The target was an Fe-S oxidoreductase from Thermoproteaceae.

Target sequence: MSNVFKDLKYVEVSFKCTLCGLCCVNTRMELLPEDIERIEQLGYSLNYFAEFDEEYGVWRLKNINGHCVFFDEASKKCRIYENRPVGCRLYPLNYDDDYGVVVDKYCPQWGTVPVSEVKRLRPIVELFVRRIRETDEYVRVKRAGIRIHLRIH

Starting binder: GKEYDIYIDIPDKKEAEFVFKSEMDGEPVYVVEKVDNIEDLTLEEIIEIALESLKEVKKYFEKQQ

All structures and binding changes described here came from computational prediction, and none was measured.

The first variant carried Tyr4Arg and Tyr7Phe in the binder's first strand. Tyr4 had paired its backbone with the target's Ile152, and Tyr7 had rested against the target's Tyr99 and His149. Predicted affinity was essentially unchanged, so the starting design remained the running best. Both new residues kept those contacts, suggesting that neither tyrosine hydroxyl mattered much.

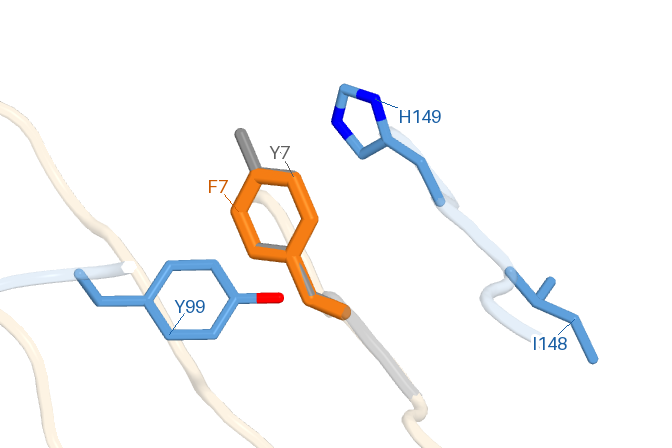
Tyr7Phe beside target Tyr99 and His149, with the old side chain gray, the new one orange and target residues blue. Each close-up shows one of several predicted models, with close polar atoms joined by dashes; the discussion ignores those that don't recur across predictions.

Glu27Pro and Gln64Arg came next. In the third strand, Glu27 had touched the target's Lys119 and formed a salt bridge with its Arg122. Helix residue Gln64 had lain against target Pro114 and Val115, hydrogen-bonding to the latter's backbone. The variant ranked far lower and was dropped. It had no reliable placement on the target. Proline removes both a charge and a backbone NH, which may have hurt, though the arginine could also have been responsible.

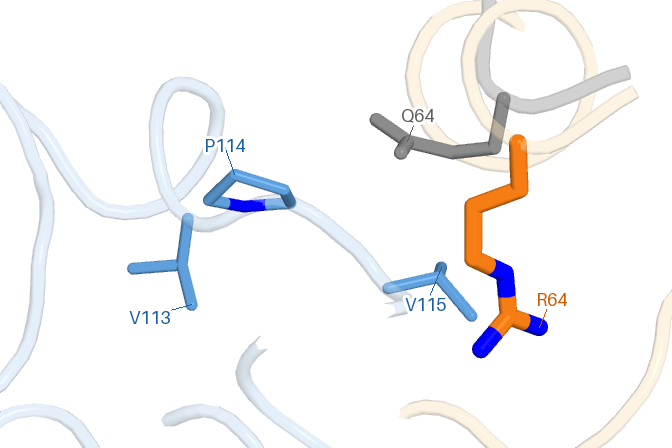
Gln64Arg, overlaid on the earlier pose, near target Pro114 and Val115.

Glu3Gln altered a loop residue that touched the target's Arg151 and hydrogen-bonded to its His153. Val32Thr altered a third-strand residue that contacted target Val102 and Asp104 and paired its backbone with Val103 and Lys105. The ranking hardly moved, and neither change was kept. The His153 hydrogen bond and Asp104 contact disappeared, apparently at little cost, while the backbone pairing survived.

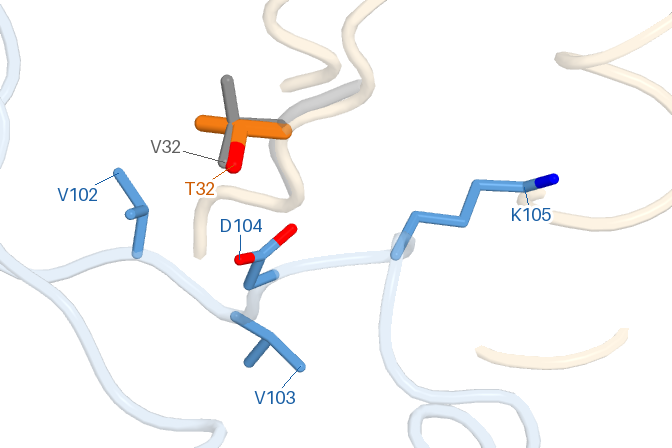
Val32Thr alongside target residues Val102 to Lys105.

Val29Glu and Val32Ala were both in the third strand, where Val29 had touched the target's Val115 and Val32 its Val102 and Asp104. Predicted affinity increased, making this the running best. Glu29 still touched Val115 and added salt bridges to target Lys119 and Arg122, although the binder's Glu27 lost its contacts with them. Ala32 kept Val102 and the backbone pairing. An acid reaching both positive residues was the likelier benefit, but it was not tested alone.

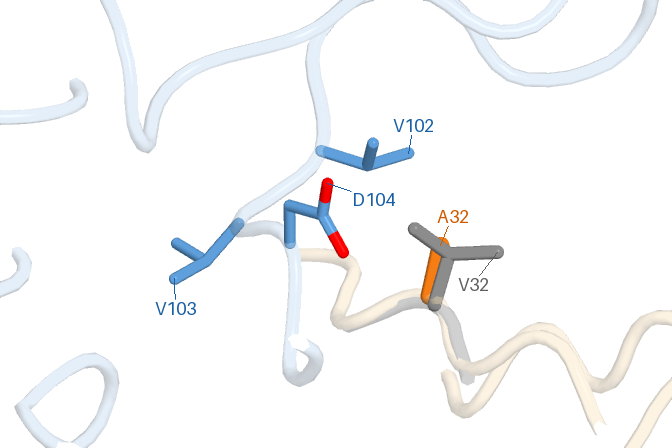
Val32Ala beside target Val102, Val103 and Asp104.

Val19Ser was paired with Ser53Val. Val19, in the second strand, had leaned on the target's Tyr99, while Ser53 in the helix had only grazed its Lys105. This variant ranked much worse and was set aside. No dependable complex emerged. Serine may have left the tyrosine ring poorly covered, or the branched valine may have strained the helix.

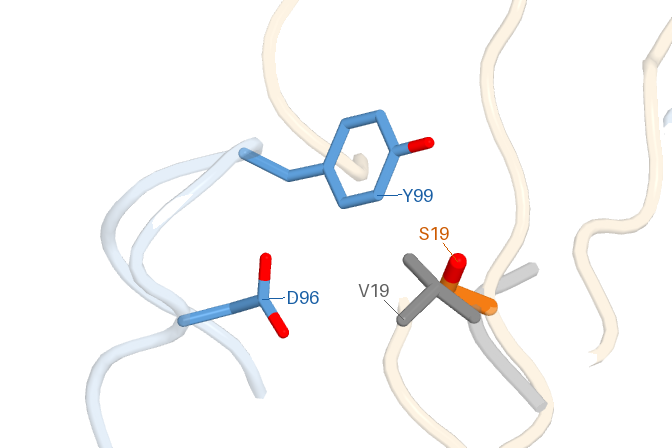
Val19Ser, overlaid on the earlier pose, near target Asp96 and Tyr99.

Val57Leu and Gln64Glu changed the helix, where Val57 met the target's Lys105 and Gln64 bonded to the backbone of its Val115. Predicted affinity decreased sharply, and both were discarded. The binding geometry was uncertain. Replacing a neutral amide with a charge might have disrupted the backbone contact, but a poorly fitting leucine could not be excluded.

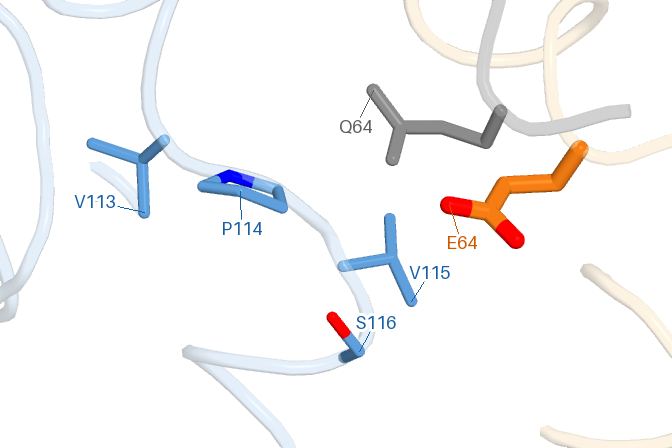
Gln64Glu, overlaid on the earlier pose, beside target residues Val113 to Ser116.

Val31Lys and Tyr60Met replaced two binder residues bordering the target's Trp110. Val31 had also touched target Lys105, and Tyr60 had covered Gly111 and Val115 while hydrogen-bonding to the Val113 backbone. The pair ranked far lower and was not retained. The model could not place the binder with confidence. Plausibly, lysine was repelled by Lys105, or methionine could not substitute for the ring and hydroxyl.

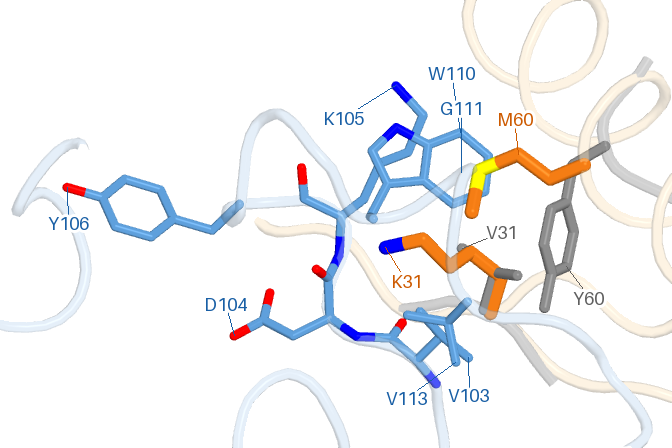
Val31Lys and Tyr60Met, overlaid on the earlier pose, around target Lys105 and Trp110.

The next variant combined Glu3Ile with Tyr30Ala. Glu3 had contacted the target's Arg151 and His153, and third-strand Tyr30 its Tyr99 and Val102. It was predicted to bind much more weakly, leaving the running best in place. Ile3 still touched both partners. Ala30 kept Val102 and its backbone bond to target Val103 but no longer reached Tyr99. Since position 3 had accepted glutamine, the missing aromatic ring seemed the likelier cause.

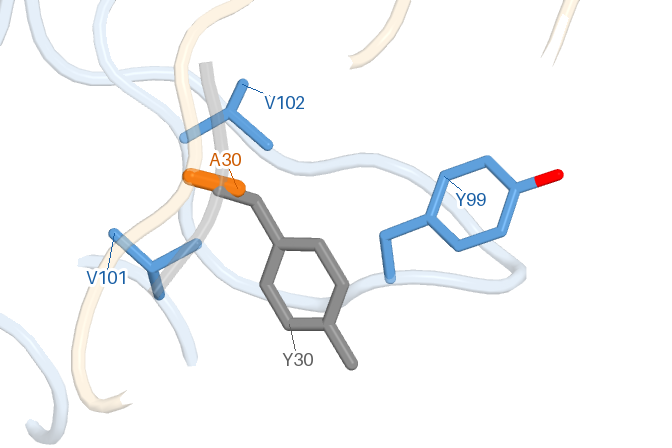
Tyr30Ala near target Tyr99, Val101 and Val102.

Asp9Phe and Met24Ile followed, in the first and second strands. In the running best, Asp9 only brushed the target's Ile146 and Arg147, and Met24 made a backbone hydrogen bond to its Lys119. This variant ranked far higher and became the running best. Phe9 spread across target Arg143, Ala144, Gly145 and Arg147, while Ile24 kept the bond and added contact with Val115. The binder's Glu17 and Glu27 gained salt bridges to Arg143 and Lys119, respectively. A flat ring probably suited the exposed backbone and long arginine side chains, though the two changes were not separated.

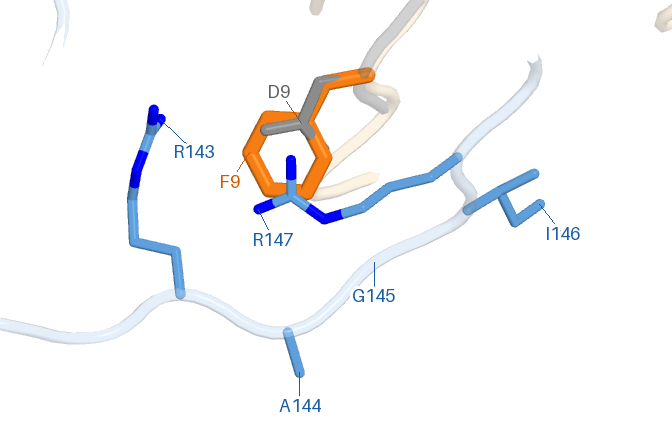
Asp9Phe against target residues Arg143 to Arg147.

Tyr7Met and Asp25Glu changed a residue lying on the target's Tyr99 and His149 and a loop residue at the fringe of its Lys119. The variant ranked about level and was not adopted. Met7 kept both contacts and Glu25 stayed peripheral, so position 7 appeared to need no aromatic ring.

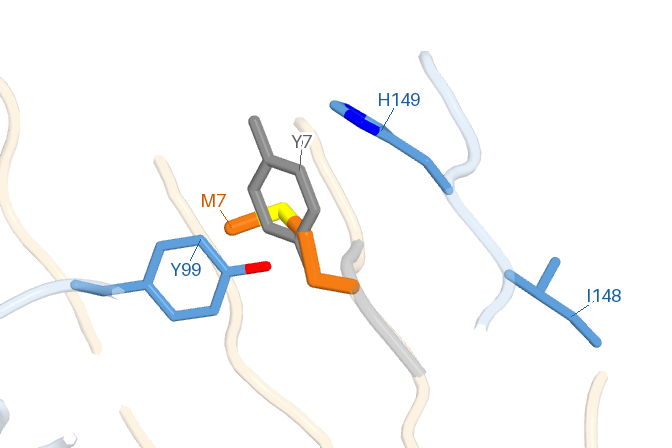
Tyr7Met beside target Tyr99, Ile148 and His149.

Asp5Ser and Val31Leu were tried together. First-strand Asp5 had formed a hydrogen bond with the target's His149 and a salt bridge with its Arg151; Val31 had touched its Lys105 and Trp110. Predicted affinity held steady, and the running best stood. Ser5 kept the hydrogen bond without the salt bridge, and Leu31 additionally reached target Val103. Either these differences were minor or they cancelled.

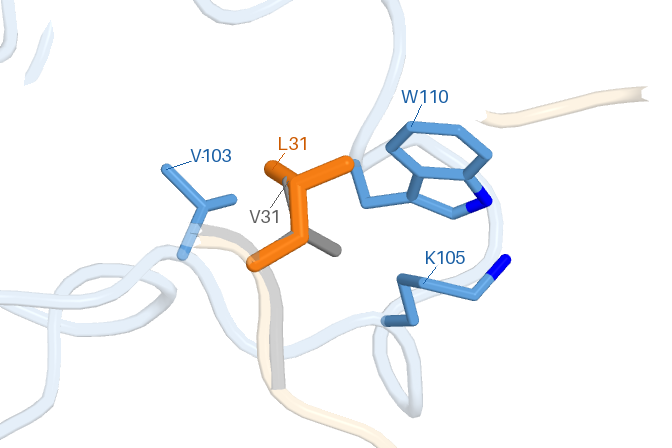
Val31Leu among target Val103, Lys105 and Trp110.

Glu3Arg reversed a charge next to the target's His153, and Ile47Leu altered a helix residue that skimmed its Ile148 and Leu150. The ranking was similar, so neither was carried forward. Arg3 touched His153 and target Arg151 despite the latter's like charge, and Leu47 settled against Ile148. Position 3 again looked permissive.

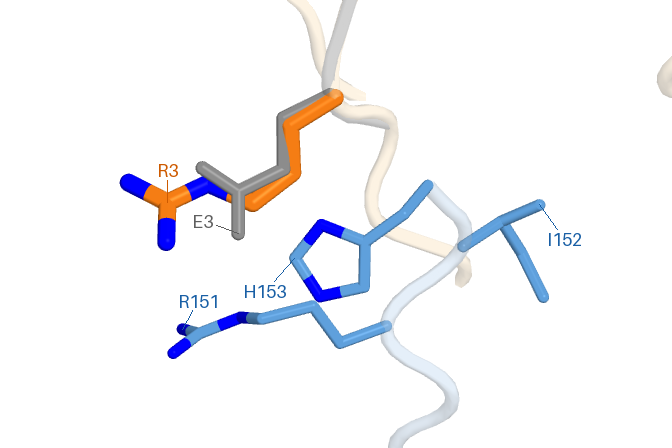
Glu3Arg near target Arg151, Ile152 and His153.

Glu33Arg and Leu54Phe replaced a third-strand salt-bridge partner of the target's Lys105 and a helix residue touching its Ile152. The variant ranked far worse and was abandoned. Its position on the target was unresolved. Repulsion from Lys105 and crowding by the larger ring were both possible explanations.

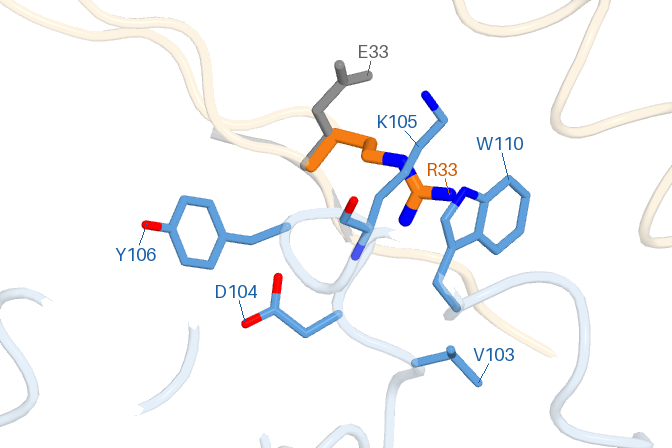
Glu33Arg, overlaid on the earlier pose, near target Lys105 and Trp110.

Ile24Asp and Gln64Asn changed two binder residues on the target's Val115. Ile24 had also bonded to target Lys119, and Gln64 had touched Pro114. Predicted affinity barely shifted, and the running best was retained. Asp24 made no stable target contact, and the binder's Glu27 and Glu29 lost their bridges to Lys119; the contacts did not explain why this cost so little. Asn64 preserved the hydrogen bond to Val115, consistent with a preference for a neutral amide. The result also pointed toward Phe9 as the main source of the earlier gain.

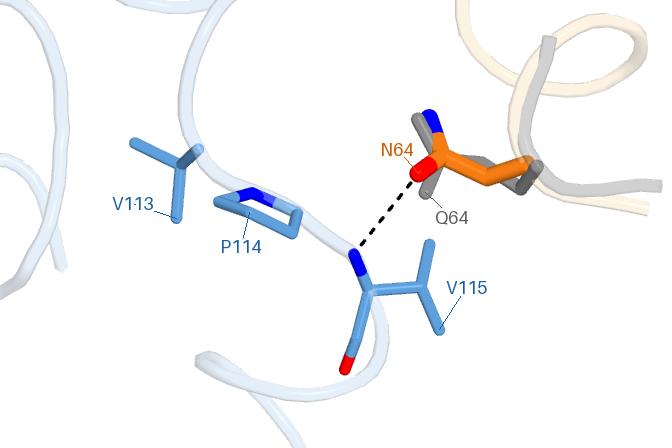
Gln64Asn beside target Val113, Pro114 and Val115.

Ile6Leu and Leu54Ile exchanged isomers at binder positions touching the target's Leu150 and Ile152, respectively. The variant ranked much the same and was not kept. Both contacts persisted, as did the backbone pairing at position 6, suggesting that this hydrophobic patch tolerated different branching at equal size.

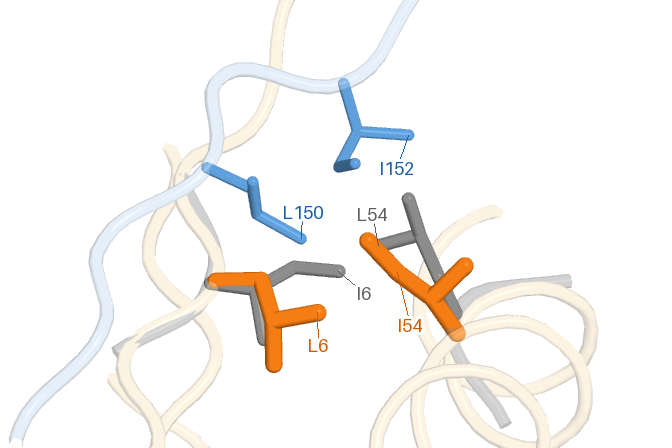
Ile6Leu and Leu54Ile beside target Leu150 and Ile152.

Phe9Met and Tyr60Gln removed the rings lying over the target's Arg143 loop and over its Trp110, Gly111 and Val115. Predicted affinity decreased greatly, and the variant was rejected. Met9 touched both arginines but missed target Ala144 and Gly145. Gln60 kept Trp110 and Gly111 but lost Val115 and the hydrogen bond to the target's Val113. Narrower side chains probably covered these surfaces less well, though the share of each change was unknown.

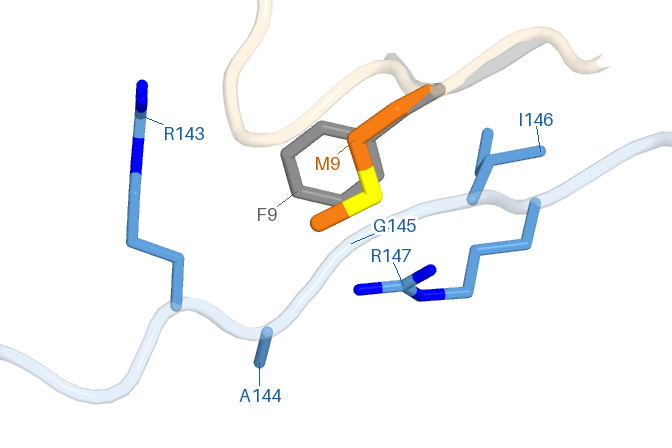
Phe9Met against target residues Arg143 to Arg147.

Leu51Ile and Val57Ile altered helix residues touching the target's Ile152 and Lys105, respectively. There was no appreciable change in rank, and neither was adopted. Ile51 only grazed target Leu150, while Ile57 kept Lys105 and reached Trp110. A small loss may have offset a small gain.

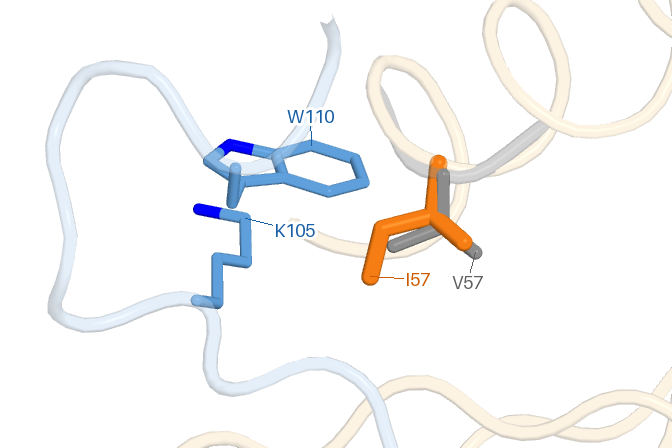
Val57Ile beside target Lys105 and Trp110.

The overall best carried Asp9Phe, Met24Ile, Val29Glu and Val32Ala. It was predicted to bind far more tightly than the starting design, with a confidently modelled interface.

Final binder: GKEYDIYIFIPDKKEAEFVFKSEIDGEPEYVAEKVDNIEDLTLEEIIEIALESLKEVKKYFEKQQ

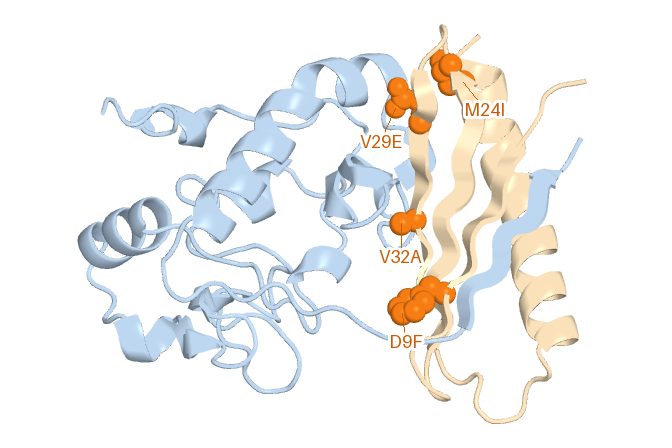
The final complex, with the target pale blue, the binder pale orange and side chains differing from the start as orange spheres.

The predictions favored a binder that paired backbones with two target segments: binder positions 4, 6, 8 and 10 with Ile146 to Ile152, and positions 30 and 32 with Val103 and Lys105. They favored aromatic rings at position 9 over the target's Arg143 loop, at 30 against its Tyr99, and at 60 beside its Trp110, where tyrosine also supplied a hydrogen bond. Acids appeared to suit positions 27 and 29, facing target Lys119 and Arg122, and position 33, facing Lys105. Medium aliphatic side chains fitted positions 6, 19, 31, 54 and 57, and a neutral amide fitted 64. Positions 3, 7, 24 and 32 accepted some variety.

Because changes came in pairs, each warning remained an inference. The predictions argued against removing the rings at 9, 30 or 60, placing positive charges near the target's Lys105, or putting either charge at 64. Proline at 27, serine at 19, valine at 53, phenylalanine at 54 and leucine at 57 also appeared only in variants that ranked far lower.